User: The target is a cAMP-binding protein from Pseudomonadota.

Target sequence: MPQIPQIKRHFNAGATIYTIGDKAESVYLIHSGEVSILSTHGLEIGTLADGEMFGEVGRVIGSPRTVTAKAKTRCIIHEIDWEIVQSKLAEADPILVAIIRGLALRIGDANDLTEKYWRELSIYKSLEDTEKKE

Starting minibinder: SIDYENLTDEQLLKIMVKSMKKRLGRLLGADEFVDEIFDILDNEPELLEDEEVLEEILSQVPPHARPFIREVFKTAGILNKIFERMREAAQ

In silico complex, binder last:
């Protein structure tokens, strides 16, 4: 019954939503469009689309923004103040909160290792393409 | 079919969990296995302590994703132990 206060935002393709190191003050829900998640080294480690949320992992595990989020296409995104999300987590079933924390930890680990893996693979593939004339 | 304009508390947290599971599955290239493990946590959590169940799941997982799926399975097992302790403490 109660409705979540939120701000509807429009982002042009290429717009930065937030940058690594920014204070994490909001969580975002994608209404339409695609959002690129970029690592510390600028590697695109993921693309999110309609109905997906982002910006929650760092606040759930207590760290600043660990990735950069950029609009890949024109986006309509609902911004929800973290303090609102935090208040809902504080009232939630502790089991649900534990699930959210476990997922956040695994996503953080997966992001870090995905960056390392894809950087190594990208270097190898670049060298291979240069040596092979196909 | 998300009602973006009229989002409720229950919907917010459910969307968050669903989105996080989906993101994790994509990062690992193993969507159905992440879903399967969390379905086990929800419905048959005793299987999370069964090494044969883990090995059966891993046998179907692409090799590069196996270490990550092992960690997801382990995490779900830890979560179940936490849940049991929370339920006991609430008694």

Advisor: All structures and binding outcomes here are computed predictions, not measurements.

User: The first step is K74E, in binder helix 5, where K74 has no steady target contact. Does it improve the interface?

Advisor: Yes, predicted binding improves, and K74E enters the baseline. E74 makes no steady contact either. Elsewhere, binder K22 gains a salt bridge to target E52, and binder E71 nears the like-charged target D109. The contacts don't clearly explain the gain.

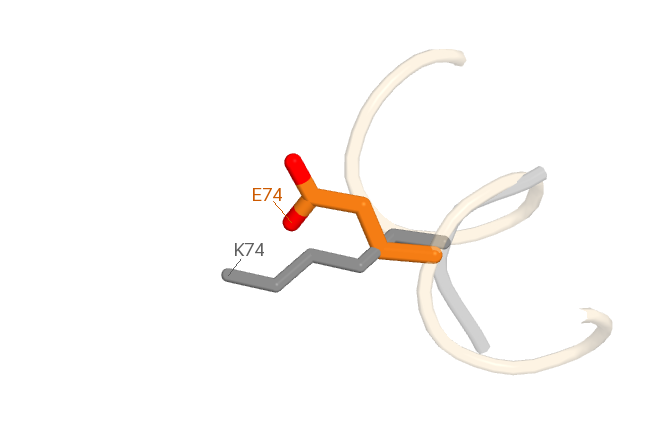
K74E, old side chain gray and new orange, with no target residue (otherwise blue) close enough to draw. These views use one predicted model apiece and draw its polar contacts as dashes; the text goes by what most predictions agree on, which may be fewer bonds.

User: Binder loop residue T8 only grazes target P2 and I4. Can T8E out-bind the baseline?

Advisor: No, it is predicted to tie, so T8 stays. E8 rests against target M1, and binder D9 gains a backbone hydrogen bond to target P2, but binder Y4 loses hold of target I30. These changes may cancel.

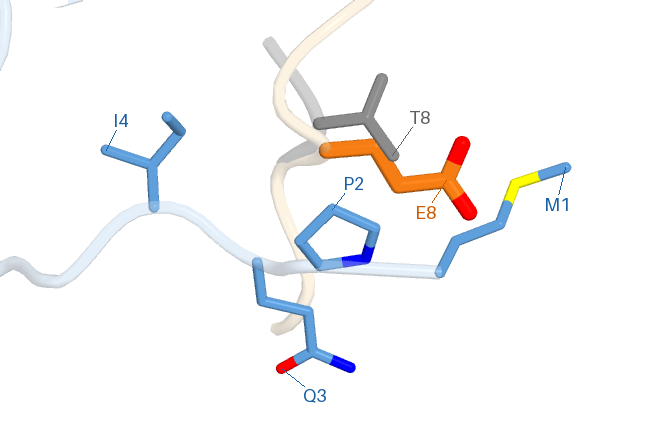
T8E beside target M1, P2, Q3 and I4.

User: I2V shortens a binder loop residue lying against target G51. Should it keep, gain or lose binding?

Advisor: It is expected to keep it, and the baseline stands. V2 has no steady contact, and binder Y4 loses its hydrogen bonds to the backbone of target I30 and G51, suggesting these contacts contribute little.

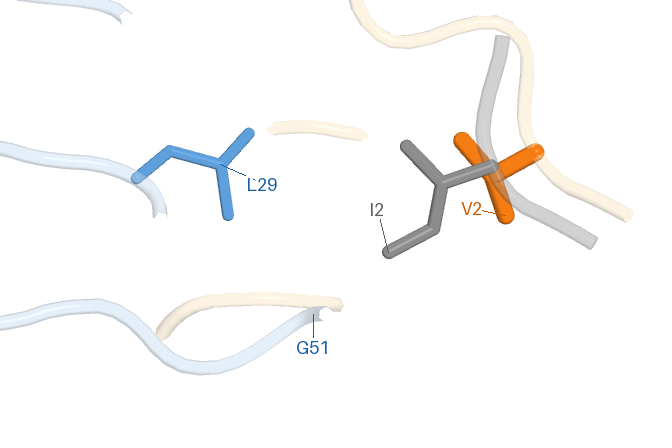
I2V with target L29 and G51.

User: Binder loop residue Y4 touches target L29, H31 and H78 and hydrogen-bonds to Q6, I30 and G51. In helix 1, binder L12 touches target I4 and M53, and binder R26 bonds to target T47 and E52. Can I order Y4N/L12Q/R26I without losing binding?

Advisor: No, predicted binding drops, so the baseline stays. The binder shifts: N4 still reaches target Q6, L29 and H78, Q12 hydrogen-bonds to target K88, and I26 touches target G46. Lost nonpolar packing or the lost salt bridge to target E52 could be responsible.

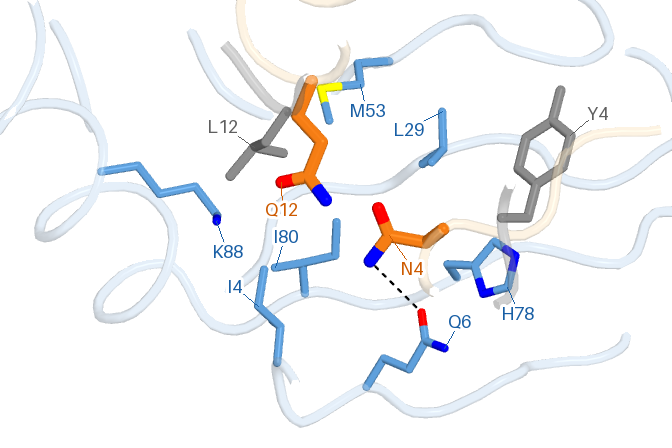
Y4N/L12Q among target I4, Q6, L29, M53, H78 and K88.

User: Binder E5 forms a salt bridge with target K8, binder L7 touches target I4 and L29, and binder S19, in helix 1, touches target E52 and hydrogen-bonds to the M53 backbone. Is E5W/L7V/S19L a gain or a loss?

Advisor: A predicted loss, so none is kept. In the loop, W5 trades the salt bridge for target H31 and H78, and V7 retains only a backbone bond to target I4. L19 touches target M53 but has no hydroxyl to bond with it. Any of these may contribute.

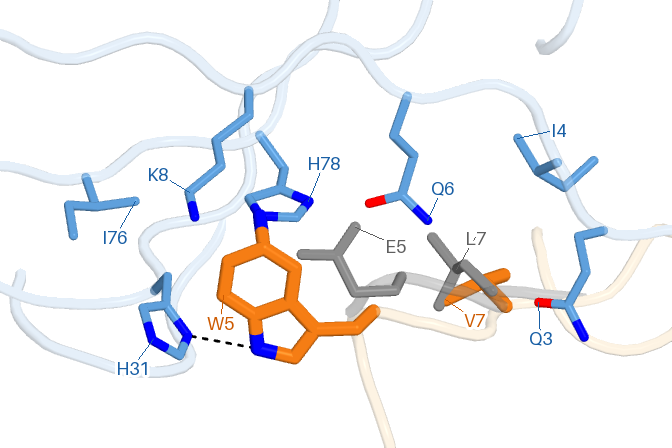
E5W/L7V near target I4, K8, H31 and H78.

User: Binder L12 meets target I4 and M53, binder L27 in helix 1 meets target I45 and A110, and binder F83 in helix 5 meets target I95 and I99. Does L12I/L27F/F83K improve complementarity?

Advisor: No, modelled binding worsens sharply, and the baseline holds. I12 moves to target V85 and K88, F27 touches target A110 and L113, and K83 has no steady partner. Replacing an aromatic ring with a charge beside two isoleucines is plausibly costly, though that edit isn't isolated.

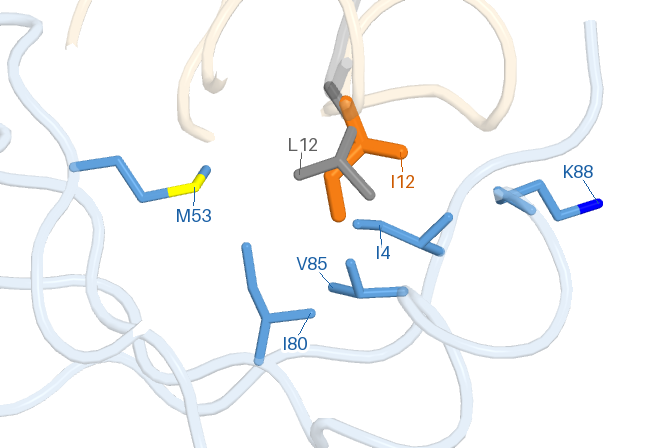
L12I with target I4, M53, I80, V85 and K88.

User: Binder L7 contacts target I4 and L29, binder V17 in helix 1 contacts target I100, and binder M86 in helix 5 contacts target P94 and I95. Can L7W/V17Y/M86F out-bind the baseline?

Advisor: No, it falls short in the prediction and is dropped. W7 adds target I80 but loses the backbone bond to I4, Y17 moves to target I99 and L103, and F86 merely brushes target D93. The bulkier rings may disturb the fit, since binder Y4 also loses hydrogen bonds.

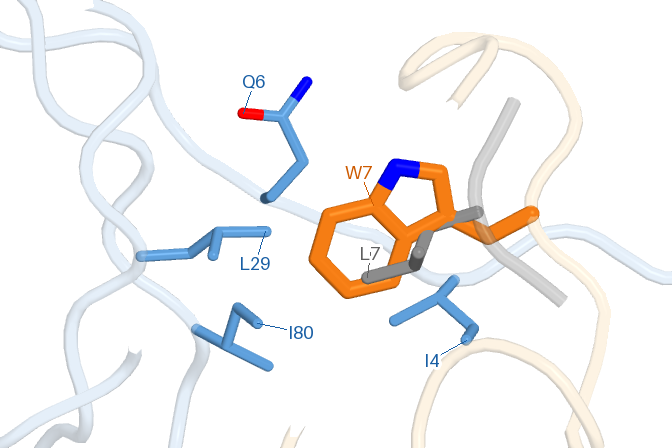
L7W with target I4, Q6, L29 and I80.

User: Along helix 1, binder L13 touches target L89 and L96, binder I15 touches target M53, and binder R23 touches target L48 and pairs with E56. Should L13F/I15L/R23I keep, gain or lose binding?

Advisor: It is expected to gain, and becomes the baseline. F13 spans target K88, L89, A92 and L96, L15 adds target L29, and I23 exchanges its old partners for target I107. Broader nonpolar packing probably outweighs the lost salt bridge, though no single edit can be credited.

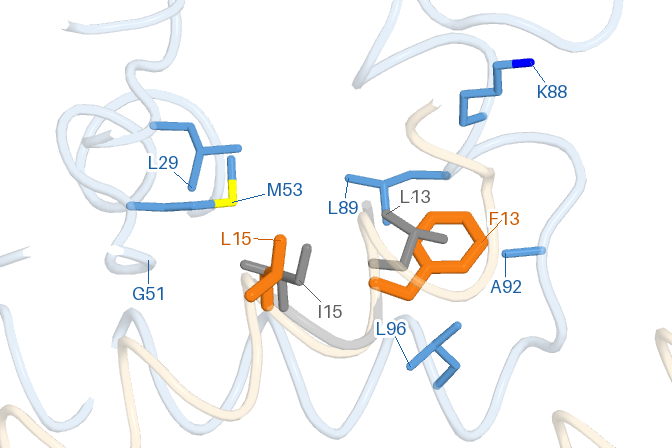
L13F/I15L among target L29, M53, K88, L89, A92 and L96.

User: Binder S19 sits against target M53 and hydrogen-bonds to its backbone. Can I order S19L alone without losing binding?

Advisor: No, predicted binding drops steeply, so S19 stays. No reliable bound arrangement emerges, leaving the new contacts unknown. Leucine cannot make serine's side-chain hydrogen bond and is probably too large so near the target backbone.

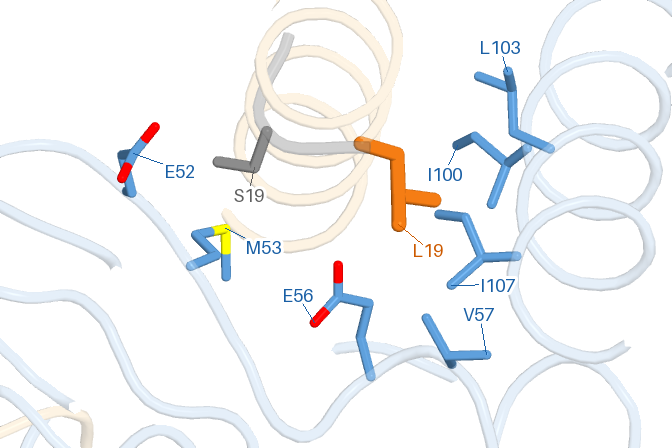
S19L laid onto the earlier design's pose, with target E52, M53, E56 and V57.

User: Binder Y4 lies on target L29, H31 and H78 and bonds to Q6, I30 and G51. Binder L12 touches target I4 and M53, and binder R26 pairs with target E52. Is Y4D/L12F/R26K a gain or a loss?

Advisor: A computed loss, leaving the baseline unchanged. D4 hydrogen-bonds to target H31 and H78 in place of I30 and G51, F12 adds target I80 and V85, and K26 leaves target E52 for I45 and G46. Losing the tyrosine ring or the salt bridge may outweigh the added packing.

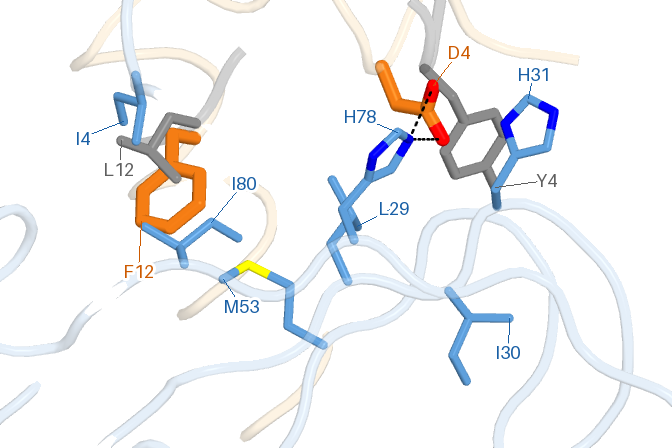
Y4D/L12F with target I4, L29, H31, M53, H78 and I80.

User: Binder M20, in helix 1, nestles among target E56, I100, L103, A104 and I107. Binder E71, in helix 5, pairs with target R106, and binder L12 still touches target I4 and M53. Does L12F/M20N/E71R improve complementarity?

Advisor: No, predicted binding is far worse, and the edits are discarded. F12 again adds target I80 and V85, N20 keeps only target L103 and I107, and R71 has no steady contact. A polar amide in a mostly nonpolar patch could hurt, as could the broken salt bridge.

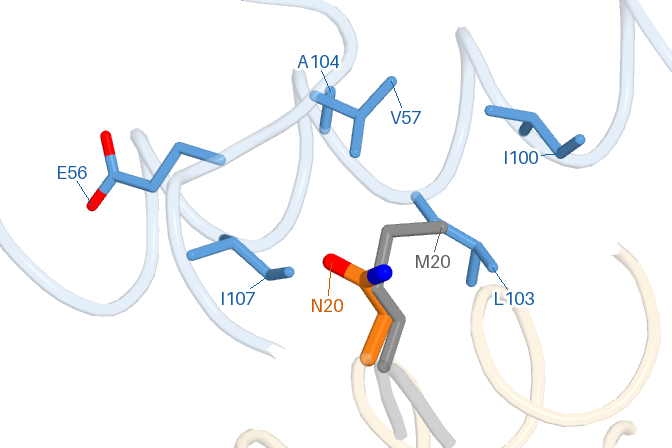
M20N with target E56, I100, L103, A104 and I107.

User: Binder L79, in helix 5, only skims target L96 and I99. Can L79K out-bind the baseline?

Advisor: No, it is predicted to fall far short, so L79 stays. K79 has no steady contact, the binder shifts, and its M16 and V17 lose target I100 and I99 respectively. Leucine may support the binder's own packing, holding helix 1 in position.

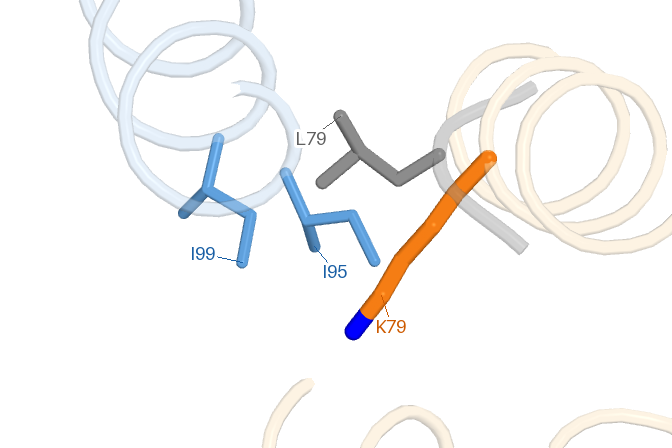
L79K near target I95 and I99, with the old binder laid onto the new pose.

User: Binder M20 occupies the patch around target L103, binder E71 pairs with target R106, and binder loop residue V61 has no steady contact. Should M20N/V61S/E71R keep, gain or lose binding?

Advisor: It is expected to lose heavily and is not kept. N20 touches target L103 and I107 and hydrogen-bonds to E56, S61 has no steady partner, and R71 sits against the like-charged target R106. Both variants containing M20N/E71R fare badly, which implicates that pair without separating its members.

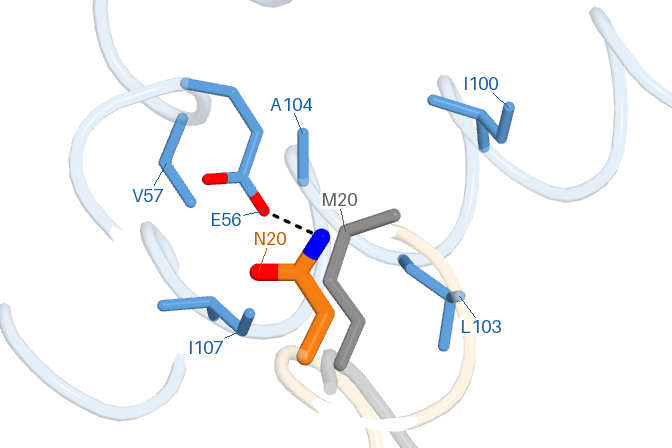
M20N among target E56, V57, L103 and I107.

User: In helix 1, binder D9 forms a salt bridge with target K88, binder K21 touches target L103 near R106, and binder I23 touches target I107. Can I order D9E/K21F/I23R without losing binding?

Advisor: Yes, binding is predicted to improve, making this the baseline. E9 touches target K88 without the salt bridge, F21 keeps target L103, and the restored R23 pairs with target E56 while touching L48 and I107. That pairing and the removal of a positive charge near target R106 may both help. The earlier gain may therefore have come despite R23I.

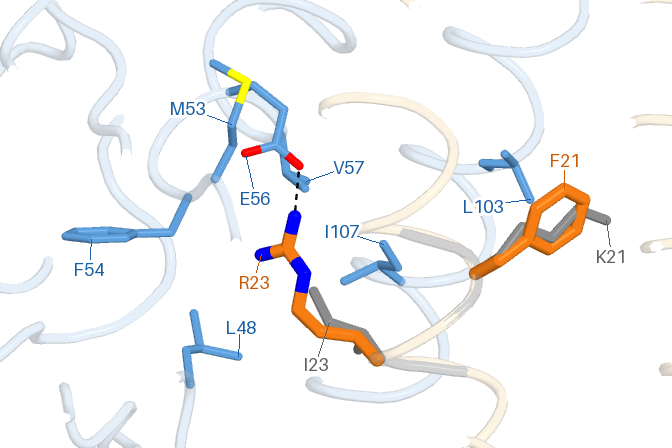
K21F/I23R with target L48, E56, L103 and I107.

User: Binder I2 touches target G51, binder L24 in helix 1 touches target R106 and I107, and binder I82 in helix 5 touches target D93, I95 and L96. Is I2A/L24S/I82K a gain or a loss?

Advisor: A modelled loss, so the baseline stands. A2 has no steady contact, S24 only grazes target R106, and K82 gains a salt bridge to target D93 but loses L96. The new charge pair apparently cannot repay the lost packing.

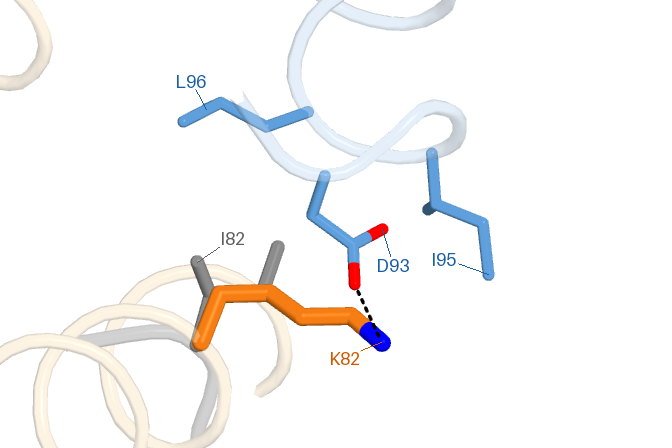
I82K beside target D93, I95 and L96.

User: Binder E9 touches target K88, binder M20 fills the patch around target L103, and binder R85 in helix 5 pairs with target D93. Does E9D/M20S/R85K improve complementarity?

Advisor: No, predicted binding is about the same, and the baseline stays. D9 regains the salt bridge to target K88, S20 touches only target L103, and K85 has no steady partner. Binder M16 picks up target I100, perhaps compensating. Methionine thus seems dispensable at position 20, pointing to asparagine specifically, or E71R, in the earlier losses.

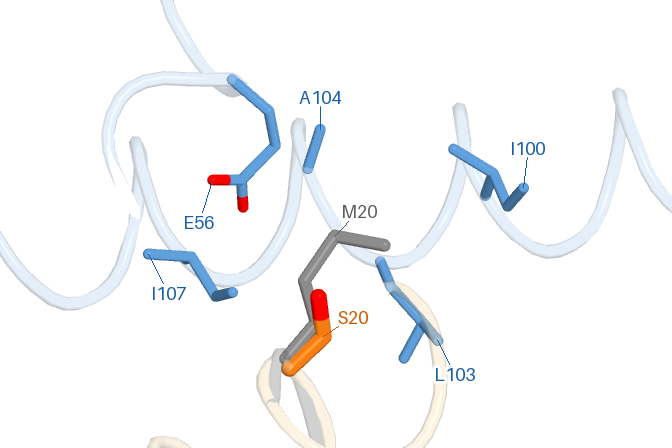
M20S with target E56, I100, L103, A104 and I107.

User: Binder R85 still pairs with target D93. Can R85K alone out-bind the baseline?

Advisor: No, the prediction is a tie, so R85 remains. K85 keeps the salt bridge here, suggesting either positive side chain serves.

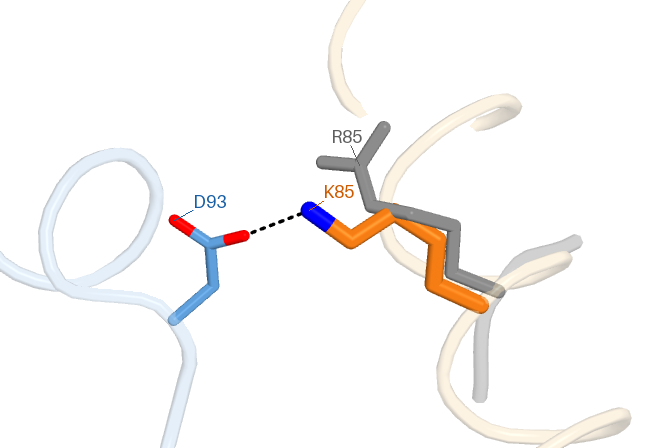
R85K beside target D93.

User: Binder F21 rests on target L103. Should F21M keep, gain or lose binding?

Advisor: It is expected to keep it, and F21 stays. M21 also touches target L103, so a nonpolar side chain seems sufficient without a ring.

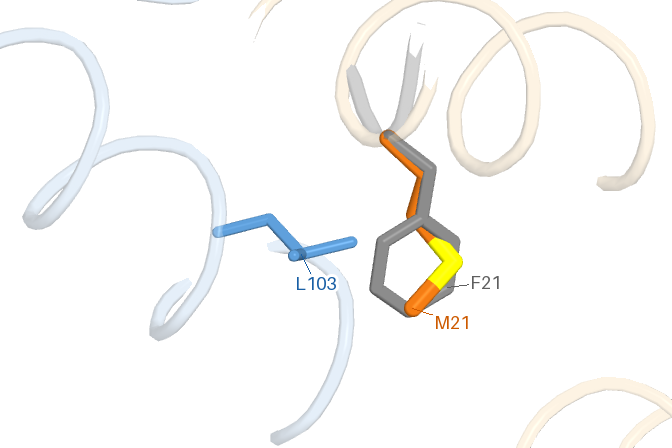
F21M beside target L103.

User: Which design is best overall?

Advisor: The best carries D9E/L13F/I15L/K21F/K74E. It has a confidently modelled interface and is predicted to bind far better than the start.

Final sequence: SIDYENLTEEQLFKLMVKSMFKRLGRLLGADEFVDEIFDILDNEPELLEDEEVLEEILSQVPPHARPFIREVFETAGILNKIFERMREAAQ

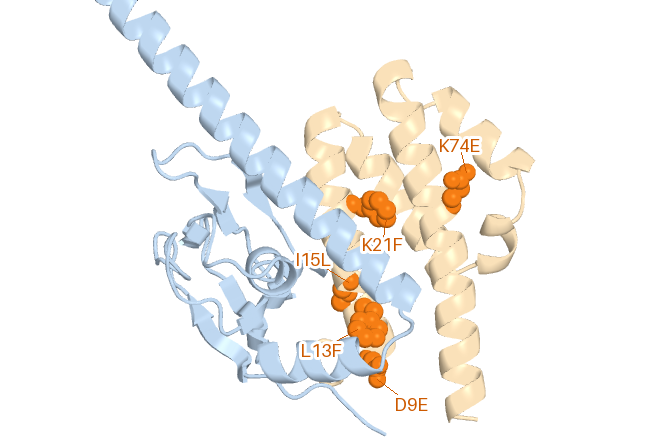
The final complex, target pale blue and binder pale orange, with side chains that differ from the start as orange spheres.

User: What does this target want from a binder?

Advisor: The predictions favor a largely nonpolar face on binder helix 1: L12, L15 and M16 around target M53, F13 against target L89 and L96, phenylalanine or methionine at 21 on target L103, and L24 on target I107. Within that face, they favor a small serine at 19, bonded to the backbone of target M53.

Around it, the favored design pairs binder R23, R26 and E71 with target E56, E52 and R106 respectively, lays binder Y4 against target L29, H31 and H78, and has glutamate at binder position 74. Binder helix 5 stays nonpolar at 79, 82 and 83, while positions 2, 8 and 85 tolerate the single edits tried.

The clearest edits to avoid are S19L and L79K, each predicted to be very damaging alone. With less certainty, because the edits come in groups, the predictions also disfavor M20N/E71R, lysine at binder position 82 or 83, and small polar replacements for binder Y4.